Interviewer: The target is a bacterial plasmid stabilization protein: MAKYRVAFSDRAKKEMLSLSEETFNRIAEGCKRLEENPIPDGKHIKKLKGYESLFRLRVGDYRIVFHWKGSEVNIATILTRQDFGKKY

The starting binder is a nanobody: QVQLVESGGGLVQAGGSLRLSCAASGLTVSDNILGWFRQAPGKEREFVAAIYPSGSTYYADSVKGRFTISRDNSKNTQYLQMNSLKPEDTAVYYCAALRVSYRRGLSLSLYWGQGTQVTVSS

Predicted structure:
Amino acid sequence: MAKYRVAFSDRAKKEMLSLSEETFNRIAEGCKRLEENPIPDGKHIKKLKGYESLFRLRVGDYRIVFHWKGSEVNIATILTRQDFGKKY
Amino acid sequence: QVQLVESGGGLVQAGGSLRLSCAASGLTVSDNILGWFRQAPGKEREFVAAIYPSGSTYYADSVKGRFTISRDNSKNTQYLQMNSLKPEDTAVYYCAALRVSYRRGLSLSLYWGQGTQVTVSS
Repeated sequence: MAKYRVAFSDRAKKEMLSLSEETFNRIAEGCKRLEENPIPDGKHIKKLKGYESLFRLRVGDYRIVFHWKGSEVNIATILTRQDFGKKY
Repeated sequence: QVQLVESGGGLVQAGGSLRLSCAASGLTVSDNILGWFRQAPGKEREFVAAIYPSGSTYYADSVKGRFTISRDNSKNTQYLQMNSLKPEDTAVYYCAALRVSYRRGLSLSLYWGQGTQVTVSS
């Protein structure tokens, strides 16, 4: 059994559908690893300042924004590094 | 084995209508995220529309109000109704599905059809 339940928002599922297969697979693998460990390490996973329970996972040129509360990890949106920088 | 097969493309005059079909096998259309993308010559693939298992639908701004995505569970088929067609809608249209599974941890699988040509003349 995974330690954490990872789910995708409707927005994130749409964004996943629009990705190349290679990028899709890399991001899906990164999100799967959150099932075992969503803890910030200052490198791949960071807590976002100014937000309650909001984090980002780095996968190549993408940033996966997720909410983490208890045993629930909810993938909110998938952004390029550039779009992430504009919003966060 | 998952297979998505598009049909219904063709040549149509501006202002006309077409209905694209995407027949699925190896997955159930009501259980998966389904979508349409299009690619014009020399351009990047772009998102057109999606329908979720919940029935929620999403559209690119360029097609809102003109295109409608739907599905027929009894035929295991999704559709794209395209009205008020414009020359800029000319492209190869691709059916897509996103399979998401949680049975043995998170599992996401993405499938594409082979495409169907839509040509809108002035």

Where do they meet?

Designer: All the structures and outcomes here are model predictions, untested by experiment. Numbering runs sequentially along each chain, with no antibody scheme. The binder's CDR3 loop lays leucines over a largely hydrophobic patch that includes target Val6, Phe8, Leu17, Phe24 and Ala28. CDR1, CDR2 and two framework phenylalanines meet the target helix bearing Asp10, Lys13, Lys14, Leu17 and Ser18.

Interviewer: The first trial is Leu106Glu. What does that leucine touch?

Designer: It sits in CDR3 against target Val6, Phe8, Cys31 and Glu35, and its backbone hydrogen-bonds to Glu35. The variant is predicted to bind worse, and the model cannot place it reliably. Glutamate probably brings a charge into greasy surroundings, beside another acid.

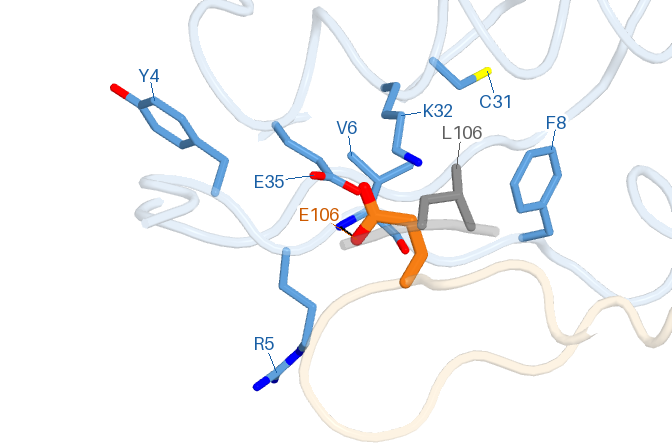
Leu106Glu, with the old side chain in gray, the new one in orange, and target residues including Val6, Phe8, Cys31 and Glu35 in blue. Only one of the repeated predictions is pictured each time, with dashes for its possible hydrogen bonds; the description keeps to bonds found in a majority of the models.

Interviewer: What about Leu108Asn, further along the loop?

Designer: Binder Leu108 rests on target Phe8, Phe24 and Ala28. Asparagine ranks lower, with no dependable bound structure. A polar amide is likely a poor substitute for leucine among nonpolar side chains that offer it no good hydrogen-bond partner.

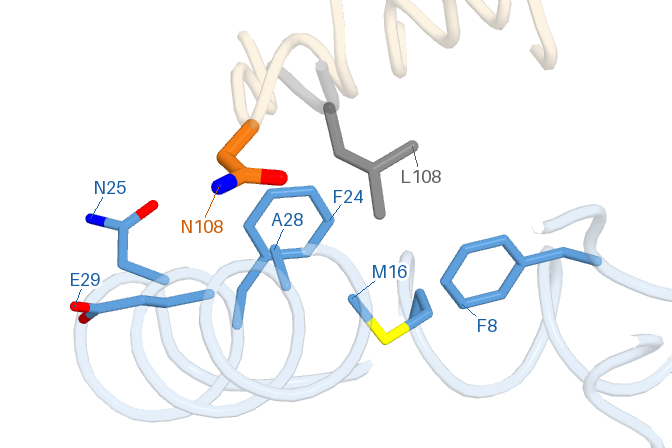
Leu108Asn, overlaid on the earlier design's pose, with target Phe8, Met16, Phe24 and Ala28.

Interviewer: And Arg104Tyr?

Designer: This CDR3 arginine only grazes target Lys32. The variant ranks about the same and is not kept. Tyrosine finds no lasting partner, while binder Tyr52 and Leu98 lose their packing against target Asp10 and Lys13, respectively. The arginine seems to contribute little.

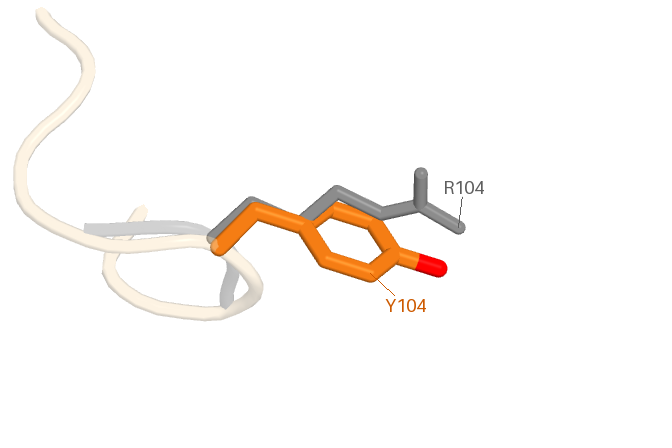
Arg104Tyr, with no target residue near enough to draw.

Interviewer: What happens with Leu106Tyr?

Designer: This again replaces the leucine lying against target Val6, Phe8, Cys31 and Glu35. By the model, the variant is less likely to bind, and its placement is uncertain. Tyrosine retains much hydrophobic surface, so its bulk, flat shape or hydroxyl may be the trouble.

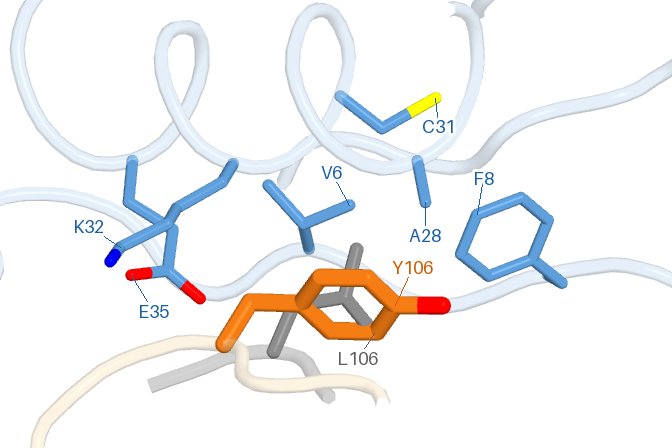
Leu106Tyr beside target Val6, Phe8, Cys31 and Glu35.

Interviewer: How does Gly105Phe fare next door?

Designer: Binder Gly105 brushes target Lys32 and Glu35. Phenylalanine ranks lower and yields no trustworthy complex. The ring may lack room, or the loop may need a backbone shape that glycine adopts most easily.

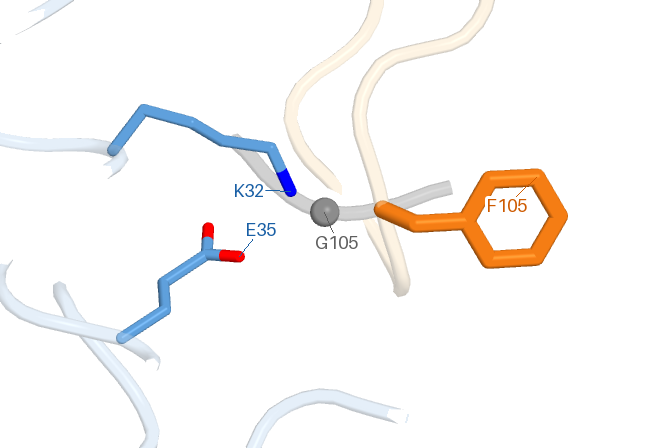
Gly105Phe with target Lys32 and Glu35.

Interviewer: And Gly105Ser together with Ser109Ile?

Designer: Both sit at the edge of CDR3's contact, the glycine near target Lys32 and Glu35, the serine just reaching target Phe24. The pair is predicted to bind worse, with no clear docking position. A need for glycine would fit both trials at 105, but either mutation could be responsible here.

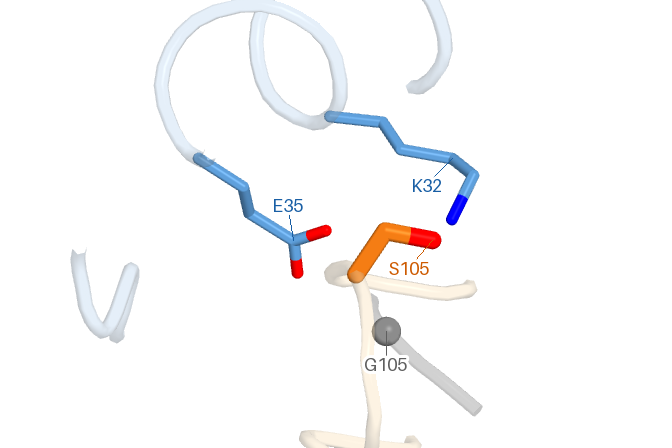
Gly105Ser, overlaid on the earlier design's pose, with target Lys32 and Glu35.

Interviewer: What does Leu106Gly do?

Designer: It removes the side chain that meets target Val6, Phe8, Cys31 and Glu35. The design ranks lower and cannot be placed with certainty. Glycine could still make a backbone hydrogen bond, but offers little packing and loosens the loop. Taken with glutamate and tyrosine, it suggests a need for a medium-sized aliphatic side chain.

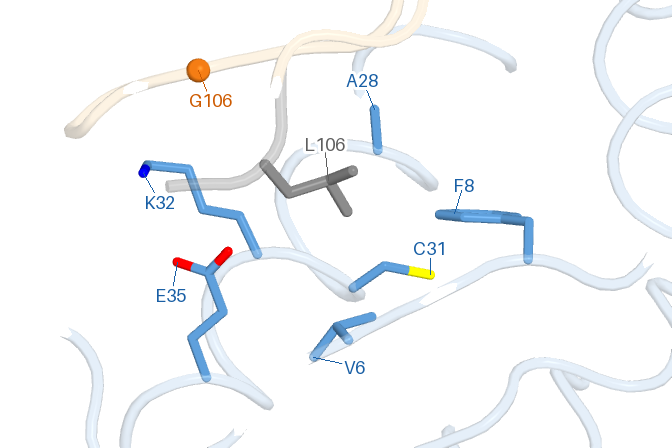
Leu106Gly, overlaid on the earlier design's pose, with target Val6, Phe8, Cys31 and Glu35.

Interviewer: Over in CDR1, what about Gly35Leu?

Designer: Binder Gly35 makes only glancing contact with target Leu17. The model finds the variant less likely to bind and gives it no reliable orientation. Leucine may crowd the target or the binder's own neighboring residues. The starting design remains the running best.

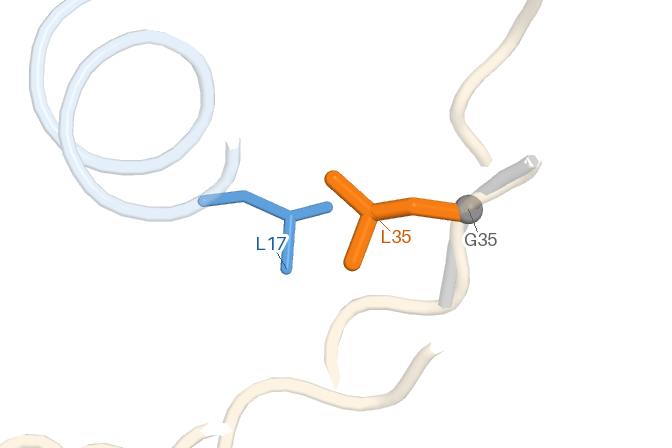
Gly35Leu, overlaid on the earlier design's pose, with target Leu17.

Interviewer: And Tyr52Leu, in CDR2?

Designer: Binder Tyr52 hydrogen-bonds to the backbone of target Asp10 and Lys14 and lies against Asp10 and Lys13. The variant is predicted to bind better and becomes the running best. Leucine keeps only the packing with Asp10, so the contacts do not explain the gain.

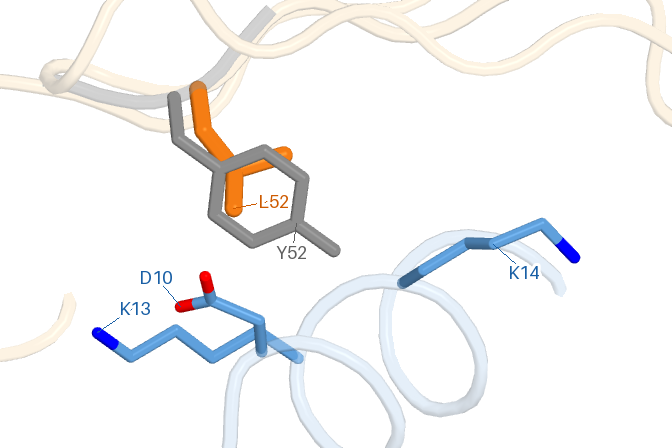
Tyr52Leu with target Asp10, Lys13 and Lys14.

Interviewer: With Leu52 in place, what does Leu34Tyr do?

Designer: Leu34, in CDR1, scarcely reaches target Leu17. The ranking is essentially unchanged, so leucine stays. Tyrosine makes the same faint contact, and its extra bulk probably adds nothing to the interface.

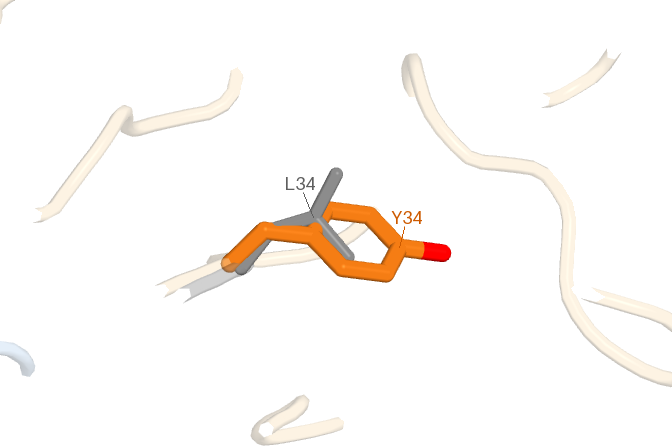
Leu34Tyr, with no target residue close enough to show.

Interviewer: What about Gly35Ser?

Designer: This is the CDR1 glycine that skims target Leu17. Serine ranks lower. It too only skims Leu17, and binder Leu98 gains packing on that residue, so the contacts give no clear cause. Since leucine also loses here, the position may have little room for any side chain.

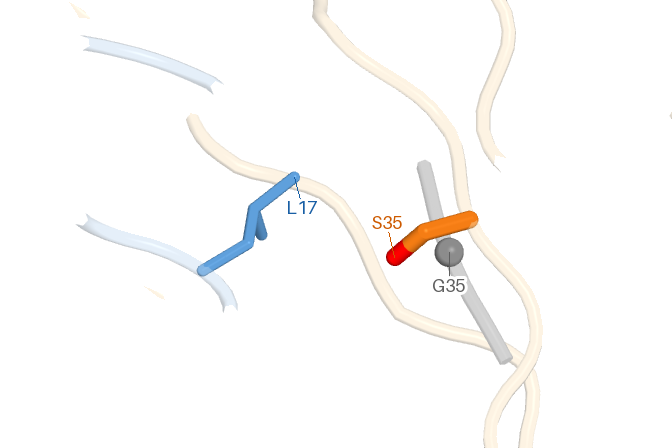
Gly35Ser beside target Leu17.

Interviewer: Back in CDR3, how does Leu110Arg turn out?

Designer: Binder Leu110 leans on target Leu17 and Phe24. With arginine, the design is more likely to bind, by the model, and becomes the running best. Arginine keeps both contacts, hydrogen-bonds to the backbone of target Leu17, Leu19 and Ser20, and forms a salt bridge with target Glu21. Its hydrocarbon stem probably stands in for leucine, while its positive tip suits the acid and the carbonyls exposed where a helix ends.

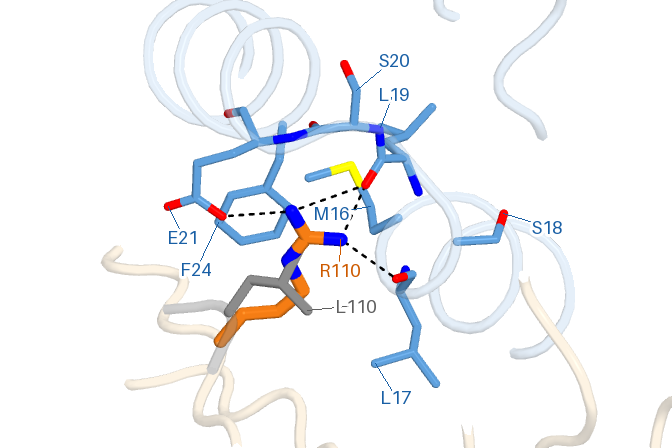
Leu110Arg with target Leu17, Leu19, Ser20, Glu21 and Phe24.

Interviewer: And Tyr102Ala?

Designer: In the running best, this CDR3 tyrosine rests against target Val6. Alanine ranks about level and is not adopted. It hardly reaches Val6, which suggests that the ring's packing is worth little in this design.

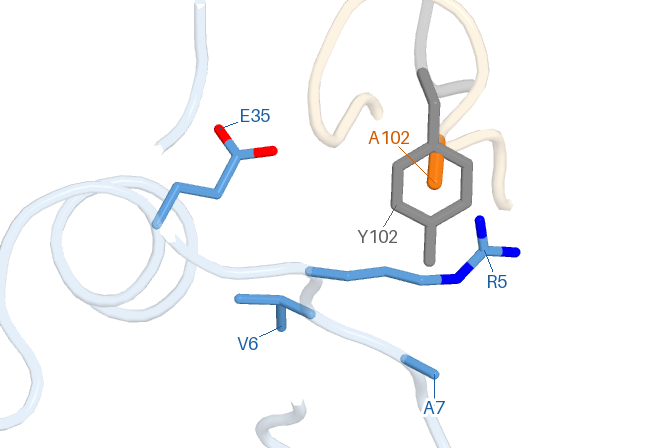
Tyr102Ala with target Arg5, Val6, Ala7 and Glu35.

Interviewer: What comes of pairing Leu52Tyr with Tyr58Glu?

Designer: In CDR2, Leu52 touches target Asp10, and Tyr58 lies along target Lys14. The pair is predicted to bind far better and becomes the running best. Glu58 keeps the packing against Lys14 and adds a salt bridge to it. The restored Tyr52 meets both Asp10 and Lys14, and binder Ile33 now reaches Lys14 too. Pairing the lysine's charge while enclosing its stem is a plausible reason, but neither mutation is tried alone in this background, so the credit belongs to the pair.

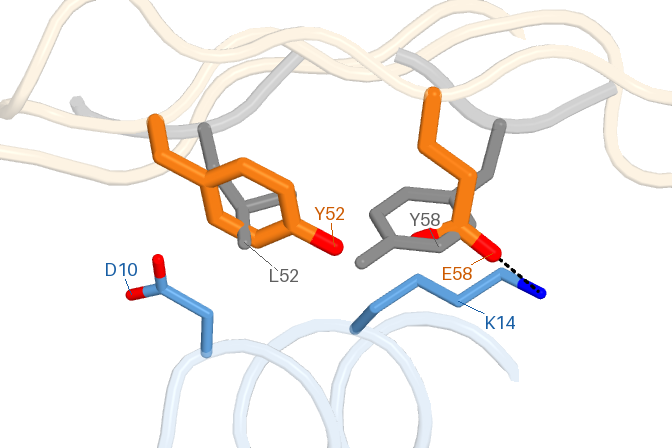
Leu52Tyr and Tyr58Glu with target Asp10 and Lys14.

Interviewer: How about Tyr52Val with Tyr102Asn?

Designer: Binder Tyr52 covers target Asp10 and Lys14, while binder Tyr102 now lies against target Arg5 and Val6 and hydrogen-bonds to the Val6 backbone. This variant ranks lower. Asn102 keeps that bond and the Arg5 packing and adds a hydrogen bond to Arg5. Val52 retains only Lys14. Elsewhere, binder Phe47 loses target Lys14, and binder Val100 gains target Lys13. Thinner packing around Lys14 may be the cost, though this trial cannot separate the mutations.

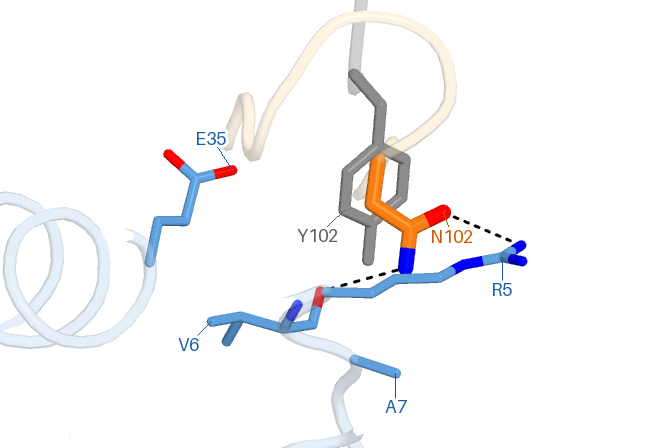
Tyr102Asn with target Arg5, Val6, Ala7 and Glu35.

Interviewer: And Asn32Asp with Ala97Ser?

Designer: Asn32 in CDR1 has no consistent target contact, and Ala97 in CDR3 just brushes target Leu17. Predicted binding is much the same, and neither mutation is carried forward. Asp32 also has no partner and Ser97 remains marginal, so both probably sit too far out to matter much.

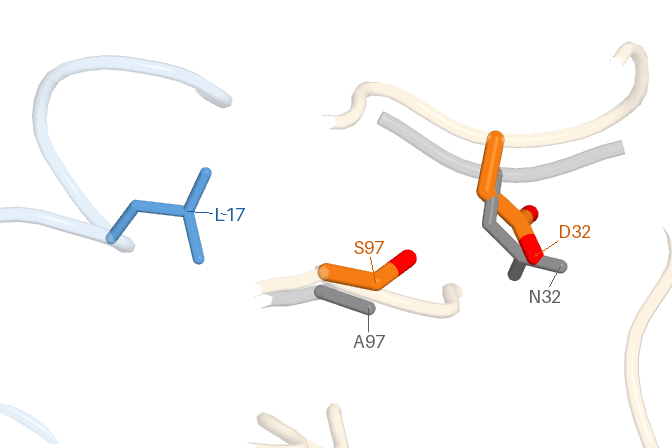
Ala97Ser and Asn32Asp with target Leu17.

Interviewer: What do Leu108Tyr and Ser109Ile do together?

Designer: Binder Leu108 now nestles among target Phe8, Met16, Phe24 and Ala28, and binder Ser109 grazes Phe24. The variant is predicted to bind far worse. Both new residues keep the same neighbors, but binder Val100 loses target Phe8, and binder Tyr102 loses its packing on target Arg5 and its bond to the Val6 backbone. Added bulk may shift CDR3 away from the target's strand. Ser109Ile appears in two losing pairs and never alone, so tyrosine cannot take sole blame.

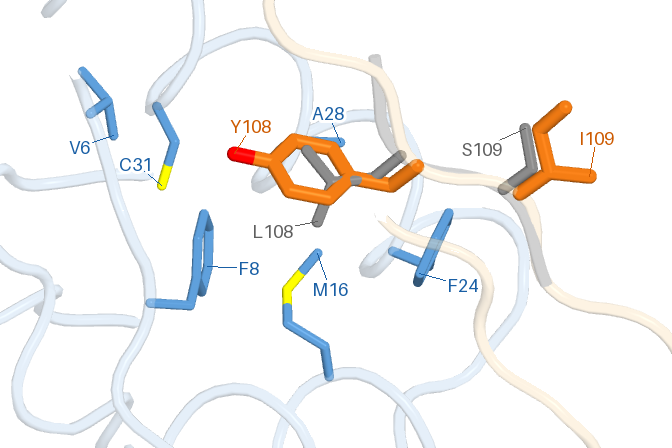
Leu108Tyr and Ser109Ile with target Phe8, Met16, Phe24 and Ala28.

Interviewer: What about Tyr52Val by itself?

Designer: It replaces the ring lying over target Asp10 and Lys14. The model rates the variant less likely to bind. Valine touches both residues, and binder Ser54 gains a hydrogen bond to Asp10, but binder Ile33 and Phe47 lose contact with Lys14. Valine could therefore account for the earlier loss alongside Tyr102Asn. Since leucine beats tyrosine in the starting design, a ring is not always needed; valine's short, branched shape or the changed surroundings may be what matters.

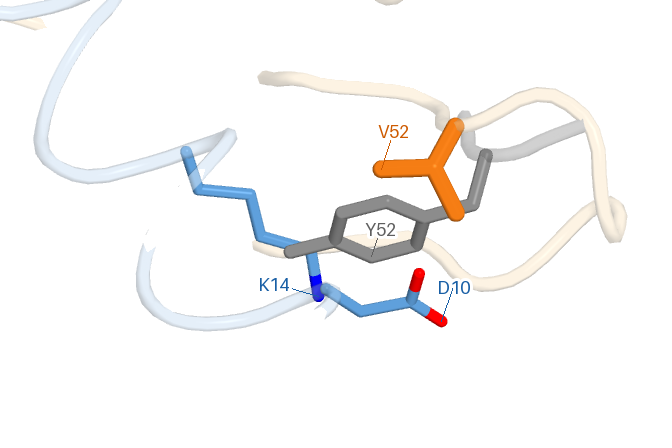
Tyr52Val with target Asp10 and Lys14.

Interviewer: And Ser54Asn?

Designer: This CDR2 serine lightly touches target Asp10. The variant ranks about the same, so the running best stands. Asparagine has no stable target contact, although binder Pro53 picks up Asp10 and binder Leu98 picks up target Met16. Those additions apparently count for little.

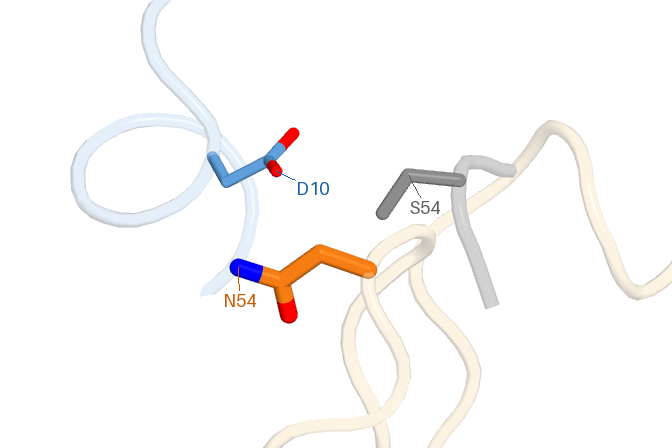
Ser54Asn beside target Asp10.

Interviewer: Which design is best overall?

Designer: The one carrying Tyr58Glu and Leu110Arg, with position 52 back at tyrosine. It is predicted to bind far better than the start, and the model places it on the target with confidence.

Its sequence is: QVQLVESGGGLVQAGGSLRLSCAASGLTVSDNILGWFRQAPGKEREFVAAIYPSGSTEYADSVKGRFTISRDNSKNTQYLQMNSLKPEDTAVYYCAALRVSYRRGLSLSRYWGQGTQVTVSS

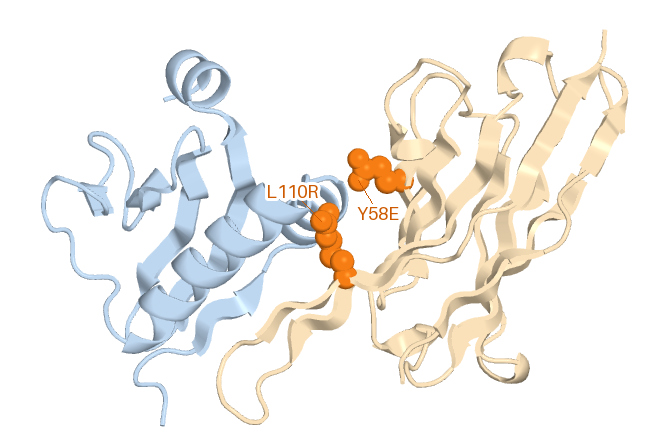
The whole final complex, with the target in pale blue, the binder in pale orange, and the side chains changed by Tyr58Glu and Leu110Arg as orange spheres.

Interviewer: So what does this target want from a binder?

Designer: The predictions favor a closely fitted hydrophobic center with matched charges around it. Leucines at binder positions 106 and 108 cover the patch around target Val6, Phe8 and Phe24, while binder Phe37 and Leu98 cover target Leu17. At binder position 110, the predictions favor arginine, which preserves packing while reaching the target's backbone and Glu21. Around target Lys14, they favor binder Glu58 together with Tyr52, supported by Ile33 and Phe47.

On the binder, they disfavor a charged, bulky or missing side chain at 106, asparagine at 108, the pairing of Tyr108 with Ile109, valine at 52, and replacing the glycines at 35 and 105. The mutations tried at 32, 34, 54, 97 and 104, like alanine at 102, make little predicted difference.